The target is an immunity protein Imm33 domain-containing protein.

Target sequence: MNKKEPIEFIEKAGACIVSKNIINETGKLKWILREQSIDAVDNGWRFFSEIDDDDYINNPDNLVVCDFNTVANIEPAILGIYELPIGSDLQLVSENGKIRFVDNLTGKEV

Starting nanobody, numbered sequentially along its chain: EVKLVESGGGLVQPGGSLRLSCAASGFTFEYNAMAWYRQTPGKQRDLVADILADDVTYYGDSVKGRFTISRDNTKNTVYLQMNSLKPEDTAVYYCTALVRRADSNGLLEKSWGQGTQVTVSS

Modelled complex:
């Protein structure tokens, strides 16, 4: 990975909420959901790391409101889920270096 | 409690410039999104510009290229540099914050300042 400027994969992709552990790369993306927002800039995506417990996630100082592309520069696989609807509840699964998203309600790959 | 205080509004001639400032307190400024909205009488509040925690910006179509939003995390302040002002930019300008409050049940909330008047008139 080089230190080049971040890529804008999706024009006006919107803001999301992300764990500081993901932004600082101290934990890997694991839990993903899309919830309803009342602000047009917020696209509803929420990203949490494998090391985030409930107490961590419930502390607002541990979360960052940033652009969706910023998270995609860390984990490009999320580009594949961008269009999934509000209410999506997913986990990231990595096997032999291959990344998949699994719907937490159905257990099926998305 | 979230507190947002706008300043820098005033009367300016068409083609002129103004710089608005908004001092913020009561939340961790650098982790949250800030924005400017504006409102003319009888109309809805319109987005002028957003700036996210990662300095990504979004602009309303009518101000793109003329206005610049910026933030200074060391002063907990967001700015709006307004250039090439037109009479249609006349409005009350509001600073906003999209914040997940520490004492809330985890919901995002939009907080609003009291506004500062900008009048563009010859």
């Amino acid at each position: 990975m080089n230190k080049k400027e971040p890529i804008e994969f999706i024009e006006k992709a919107g803001a999301c909420i992300v764990s500081k552990n993901i932004i600082n790369e101290t934990g890997k993306l694991k839990w993903i959901l899309r919830e309803q927002s009342i602000d047009a800039v917020d696209n509803g995506w929420r990203f949490f790391s494998e090391i985030d417990d409930d107490d961590y996630i419930n502390n607002p100082d541990n979360l960052v409101v940033c652009d969706f592309n910023t998270v995609a520069n860390i984990e490009p696989a999320i580009l594949g889920i961008y269009e999934l609807p509000i209410g999506s509840d997913l986990q990231l699964v990595s096997e032999n270096g291959k990344i998949r998203f699994v719907d937490n309600l159905t257990g099926k790959e998305v | 409690e979230v507190k947002l205080v706008e300043s820098g509004g005033g009367l300016v001639q068409p083609g002129g410039s103004l710089r608005l400032s908004c001092a913020a307190s009561g939340f961790t400024f650098e982790y949250n999104a800030m924005a400017w909205y504006r409102q003319t009488p009888g109309k809805q509040r319109d987005l002028v510009a957003d700036i996210l925690a990662d300095d990504v910006t979004y602009y309303g179509d009518s101000v793109k290229g003329r206005f610049t939003i910026s933030r200074d995390n060391t002063k907990n302040t967001v700015y709006l540099q307004m250039n090439s002002l037109k009479p249609e930019d006349t409005a009350v300008y509001y600073c906003t914050a999209l914040v997940r409050r520490a004492d809330s049940n985890g919901l995002l909330e939009k907080s609003w300042g009291q506004g500062t008047q900008v009048t563009v008139s010859s």

All structures here, and all gains, losses and ties in binding, are computed estimates rather than measurements.

## Candidate 1: V56T

V56T, in the binder's CDR2, leaves computed binding about where it is in the starting design. Valine rests against target D67, and the similarly sized threonine does the same. Its hydroxyl gains no hydrogen bond to the target, and V56 stays.

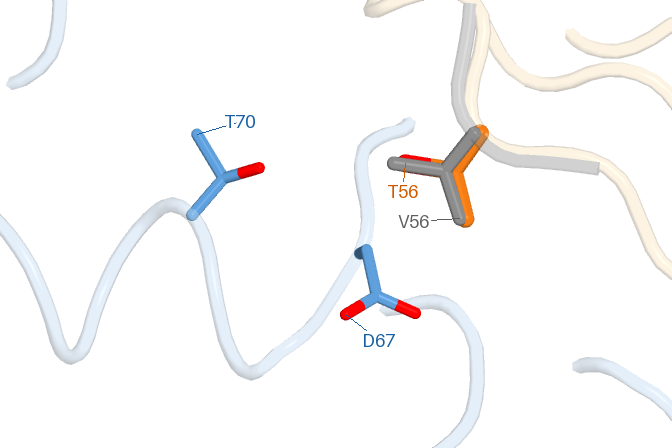
V56T beside target D67 and T70, with the old side chain in gray, the new one in orange and target residues in blue. Throughout, dashed lines are the polar contacts of just the one model drawn; the text follows the consensus of the predictions, so the two can differ.

## Candidate 2: D54Y

With D54Y in CDR2, computed binding is essentially unchanged. The aspartate touches target C66 and hydrogen-bonds to T70 and the backbone of D67. Tyrosine gives up those bonds and instead lies against target I23, V64, C66 and T70, while some contacts shift elsewhere. Broader packing plausibly offsets the lost polar interactions, and the substitution is not kept.

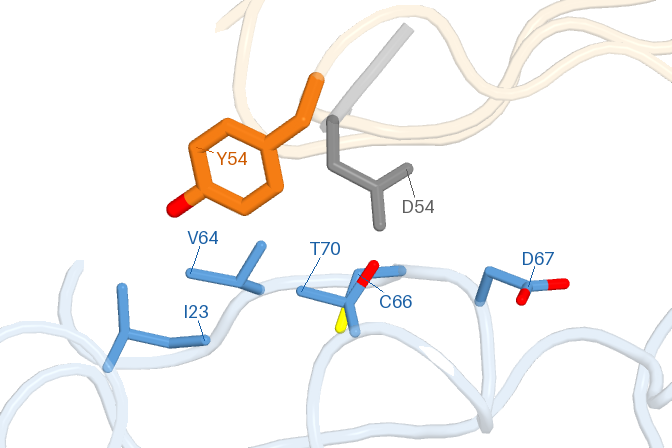
D54Y with target I23, V64, C66, D67 and T70.

## Candidate 3: T28Y

T28Y, in CDR1, sends computed binding down relative to the starting design. Threonine hydrogen-bonds to target D61, whereas tyrosine only leans on it, and binder Y31 loses its own contact with that aspartate. A small hydroxyl side chain seems to suit this carboxylate better than a bulky ring, so T28 remains.

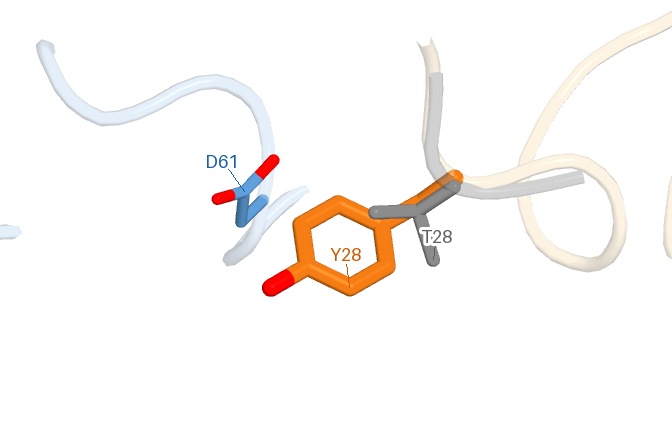
T28Y next to target D61.

## Candidate 4: Y58F

Y58F removes a hydroxyl from CDR2, and computed binding goes down. Either ring sits against target K12, G14 and V41, but only tyrosine hydrogen-bonds to D67 and the G14 backbone. Because the ring's packing survives, those bonds are the likely reason to retain tyrosine. A new contact between binder L98 and target I38 does not make up the loss.

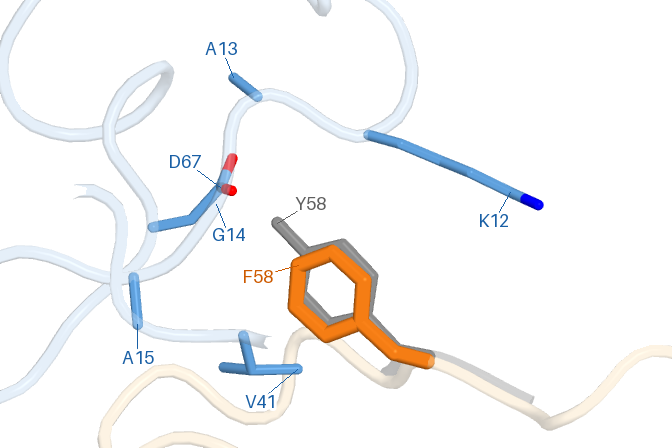
Y58F among target K12, A13, G14, A15, V41 and D67.

## Candidate 5: R101K

With R101K in CDR3, computed binding goes up. Arginine and lysine are both positively charged, and each only grazes target P60. The neighboring binder residue, R100, stops packing against P60, but the contacts do not explain the gain. This candidate becomes the best design so far, and K101 is carried forward.

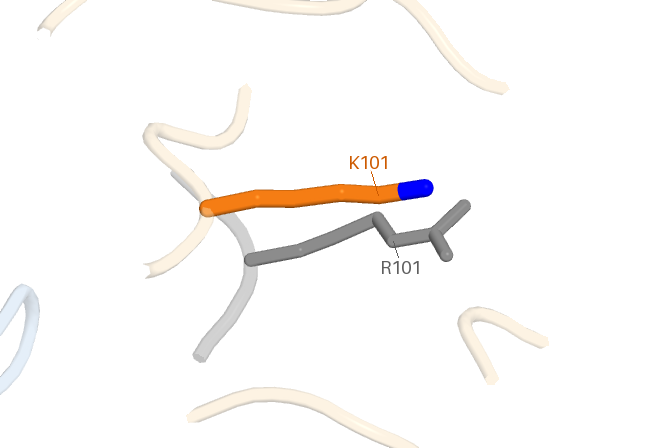
R101K, with no target residue near enough to be drawn.

## Candidate 6: N105P

Adding N105P in CDR3 takes computed binding up again. Asparagine has no lasting contact with the target, while proline settles against the hydrophobic target residues F48 and I57. Elsewhere, the backbone of binder G106 hydrogen-bonds to target R46, and the binder's own D61 forms a salt bridge with target K12. Binder R100 regains its contact with target P60 as binder A102 loses it.

Proline offers a nonpolar ring and also restricts the backbone, so the benefit may come from packing, loop shape or both. P105 joins K101 in the best design so far.

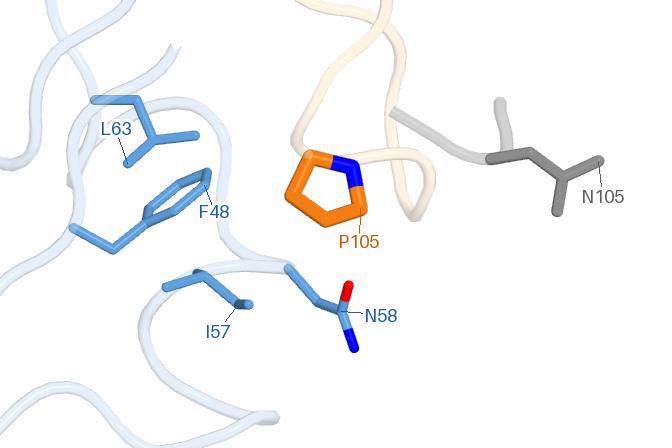
N105P with target F48, I57, N58 and L63, the previous binder superimposed on the new pose.

## Candidate 7: R100V

R100V shortens a CDR3 side chain, and computed binding rises above that of the best design so far. In that design, arginine hydrogen-bonds to the backbone of target I57 and N58 and touches P60 and L63. Valine loses the bonds, keeps P60 and L63, and adds I17.

Binder A33 now meets target V65, binder A102 returns to target P60, and binder D103 makes a backbone-to-backbone hydrogen bond with target N58. A compact hydrophobic residue probably fits this nonpolar patch better than a long charged one and may let the loop settle. V100 is carried forward with K101 and P105.

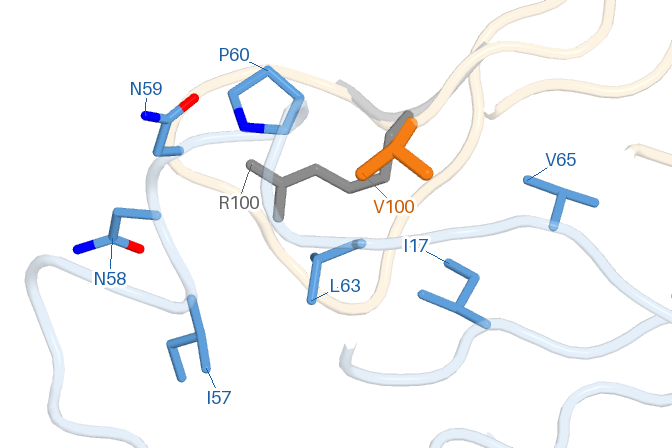
R100V among target I17, I57, N58, N59, P60, L63 and V65.

## Candidate 8: L107V

Computed binding holds steady with L107V in CDR3. Both leucine and valine merely brush target I17, so shortening the side chain has little interface to disturb. The design keeps L107.

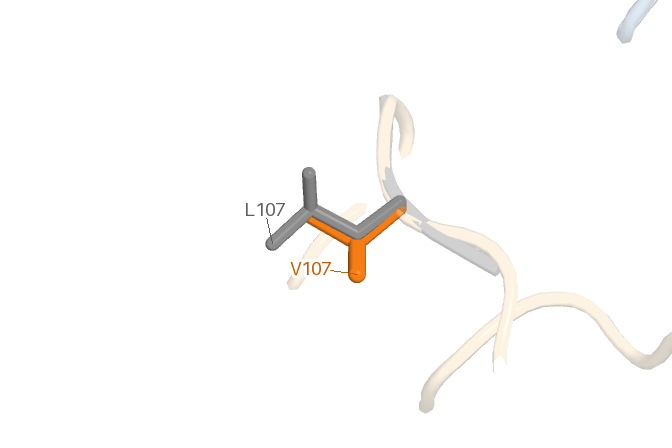
L107V, with no target residue within drawing range.

## Candidate 9: D103N

D103N removes a negative charge from CDR3 and makes no clear difference to computed binding. The backbone hydrogen bond to target N58 disappears, as do the contacts of binder A102 with target P60 and of binder P105 with target F48 and I57. In exchange, binder Y31 reaches target V64 and binder L107 reaches target I17.

The new contacts may compensate, or the proline's value may lie more in loop shape than in direct packing. D103 stays.

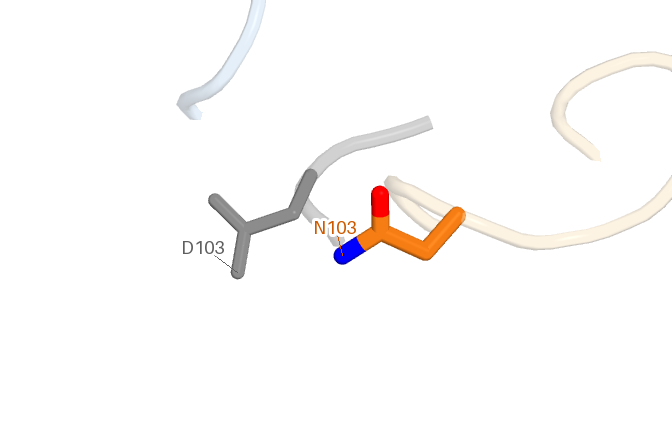
D103N, with the previous binder overlaid on the new pose and no target residue close enough to show.

## Candidate 10: D103E

Lengthening the same side chain with D103E leaves computed binding level. Glutamate preserves both the negative charge and the hydrogen bond to target N58. That bond joins main-chain atoms, which may be why the extra methylene matters little. The substitution is not adopted.

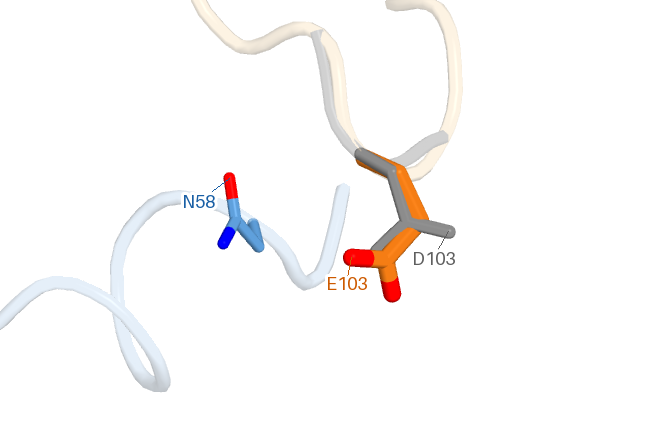
D103E beside target N58.

## Candidate 11: Y31Q

Y31Q, in CDR1, gives about the same computed binding as the best design so far. Like tyrosine, glutamine hydrogen-bonds to target K20, lies against K20 and D61, and pairs its backbone with that of V65. It also bonds to the backbone of target P60, D61 and L63. These additions bring no net gain, perhaps because the polar groups must give up water to form them. Y31 is retained.

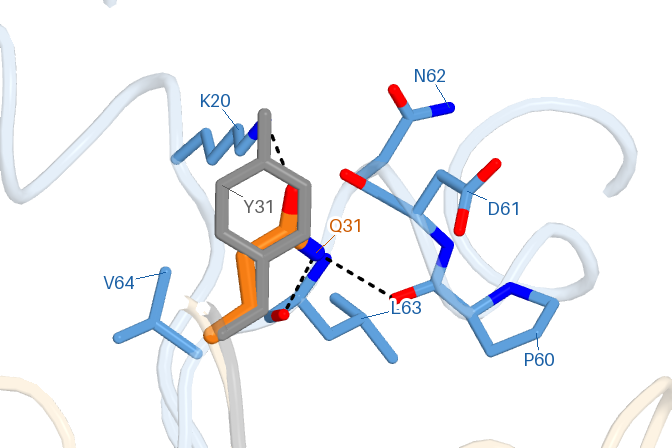
Y31Q with target K20, P60, D61, N62, L63 and V64.

## Candidate 12: E109T

After E109T in CDR3, computed binding scarcely moves. Glutamate and threonine each make only glancing contact with target I38, suggesting that the interface depends little on this negative charge. E109 remains.

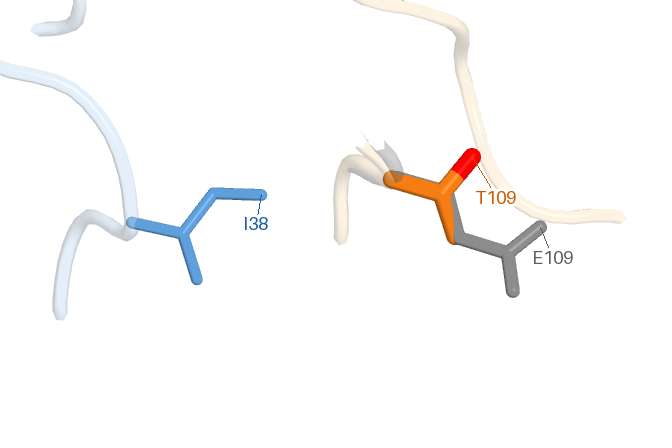
E109T near target I38.

## Candidate 13: L98I

L98I moves a side-chain branch in CDR3, with a neutral effect on computed binding. Leucine touches target I38 and D39, while isoleucine reaches only D39. Binder K110 takes over at I38, resting against it and hydrogen-bonding to its backbone, which may balance the loss. The design continues with L98.

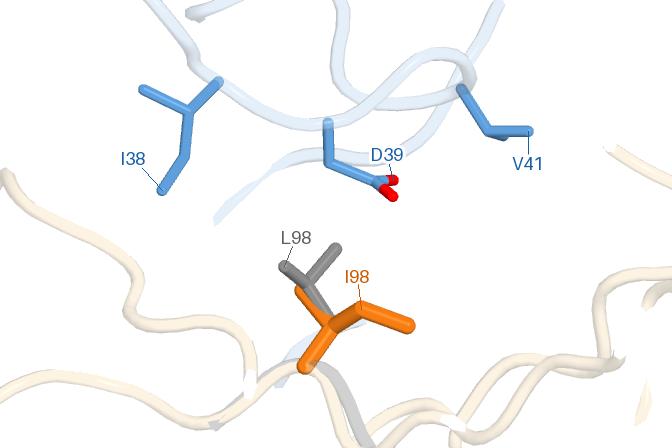
L98I with target I38, D39 and V41.

## Candidate 14: L108M

Computed binding stays flat when L108M is made in CDR3. Leucine contacts target I17, I38 and D42, and the more flexible methionine exchanges I38 for V65. Meanwhile, binder A33 loses target V65 and binder V100 loses target L63. Packing appears to be redistributed without improving, and methionine is not kept.

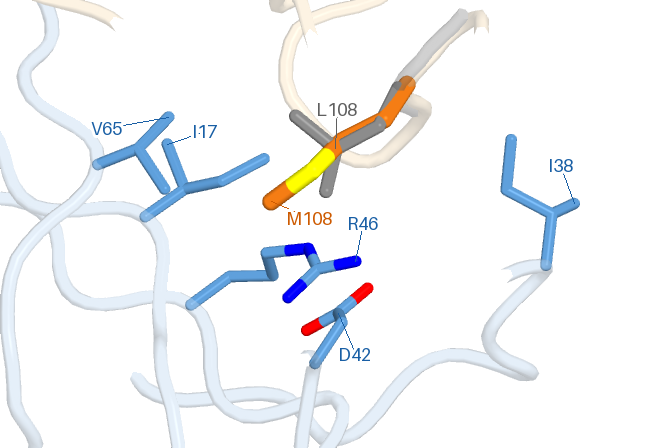
L108M among target I17, I38, D42, R46 and V65.

## Candidate 15: Y31S

Y31S puts a small polar residue in CDR1, and computed binding is much the same. Serine loses the ring's packing against target K20 and D61 but keeps the hydrogen bond to K20 and the backbone pairing with V65. Tyrosine, glutamine and serine all share these bonds, so the ring looks dispensable. With nothing gained, Y31 stays.

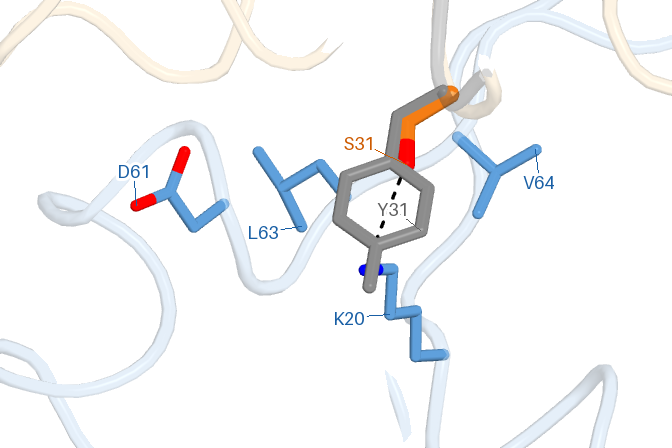
Y31S beside target K20, D61, L63 and V64.

## Candidate 16: V56K

V56K brings a positive charge into CDR2 without moving computed binding appreciably up or down. Lysine maintains the contact with target D67 and adds a salt bridge to target E8. The cost of ordering and partly desolvating a long side chain may cancel that attraction. Valine is retained.

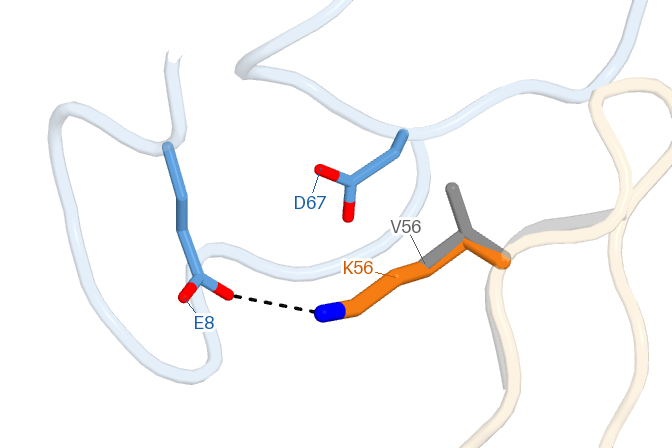
V56K with target E8 and D67.

## Candidate 17: A33V

With A33V in CDR1, computed binding roughly matches that of the best design so far. Both residues touch target V65, and binder Y31 picks up a contact with target V64. There seems to be room for the larger side chain but no reward for it, so A33 remains.

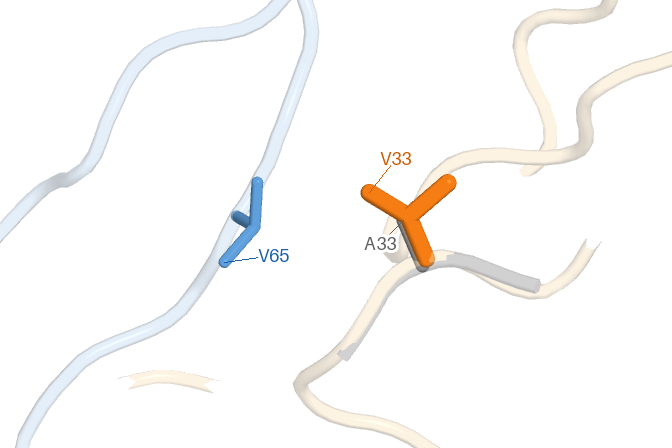
A33V next to target V65.

## Candidate 18: D103H

D103H, in CDR3, brings computed binding down. Histidine loses the backbone hydrogen bond to target N58 and finds no stable contact in its place. Asparagine loses the same bond without penalty, however, so that loss alone cannot explain the drop. The bulkier ring may suit the loop less well, and it brings none of the contacts that accompany asparagine elsewhere. D103 is kept.

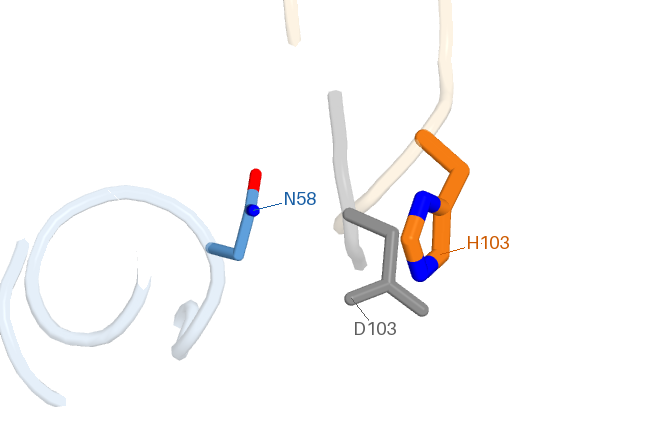
D103H near target N58.

## Candidate 19: L108F

L108F places an aromatic ring in CDR3 and leaves computed binding about even. Phenylalanine keeps leucine's contacts with target I17, I38 and D42 and adds V65. As with methionine, binder A33 loses target V65 and binder V100 loses target L63, suggesting that reaching further here displaces other packing. L108 stays.

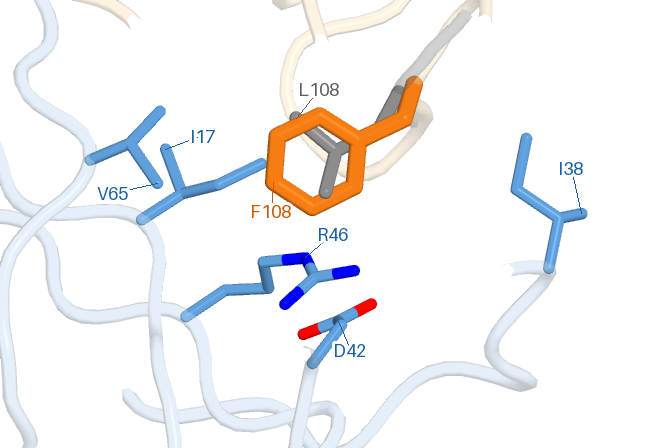
L108F among target I17, I38, D42, R46 and V65.

## The resulting design and the target's preferences

The best design overall carries R100V+R101K+N105P. Its computed binding is far above that of the starting design, and its interface is predicted with confidence.

Final sequence: EVKLVESGGGLVQPGGSLRLSCAASGFTFEYNAMAWYRQTPGKQRDLVADILADDVTYYGDSVKGRFTISRDNTKNTVYLQMNSLKPEDTAVYYCTALVVKADSPGLLEKSWGQGTQVTVSS

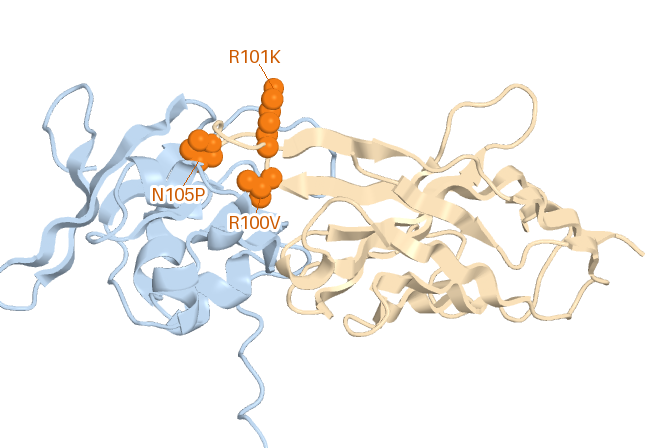
The whole final complex, with the target in pale blue, the binder in pale orange and side chains that differ from the start as orange spheres.

In CDR3, the predictions favor compact nonpolar side chains: valine at binder position 100, against target I17, P60 and L63, and proline at 105, beside target F48 and I57, where loop shape may matter as much as contact. They also prefer lysine to arginine at 101, for no evident structural reason.

In CDR1 and CDR2, they favor well-placed hydroxyls, with binder T28 bonding to target D61 and binder Y58 to target G14 and D67. The backbones of binder Y31 and A53 pair with target V65. Binder L52 lies on target A15, C66 and D67, and binder Y37 and K110 make polar contacts with target D39, although no candidate tests those three side chains.

Binder positions 31, 33, 54, 56, 98, 107, 108 and 109 tolerate the alternatives tried, but added bulk, hydrogen bonds or a salt bridge there bring no predicted gain. The predictions favor keeping the compact CDR3 residues and the hydroxyl anchors, while avoiding tyrosine at 28, phenylalanine at 58 and histidine at 103.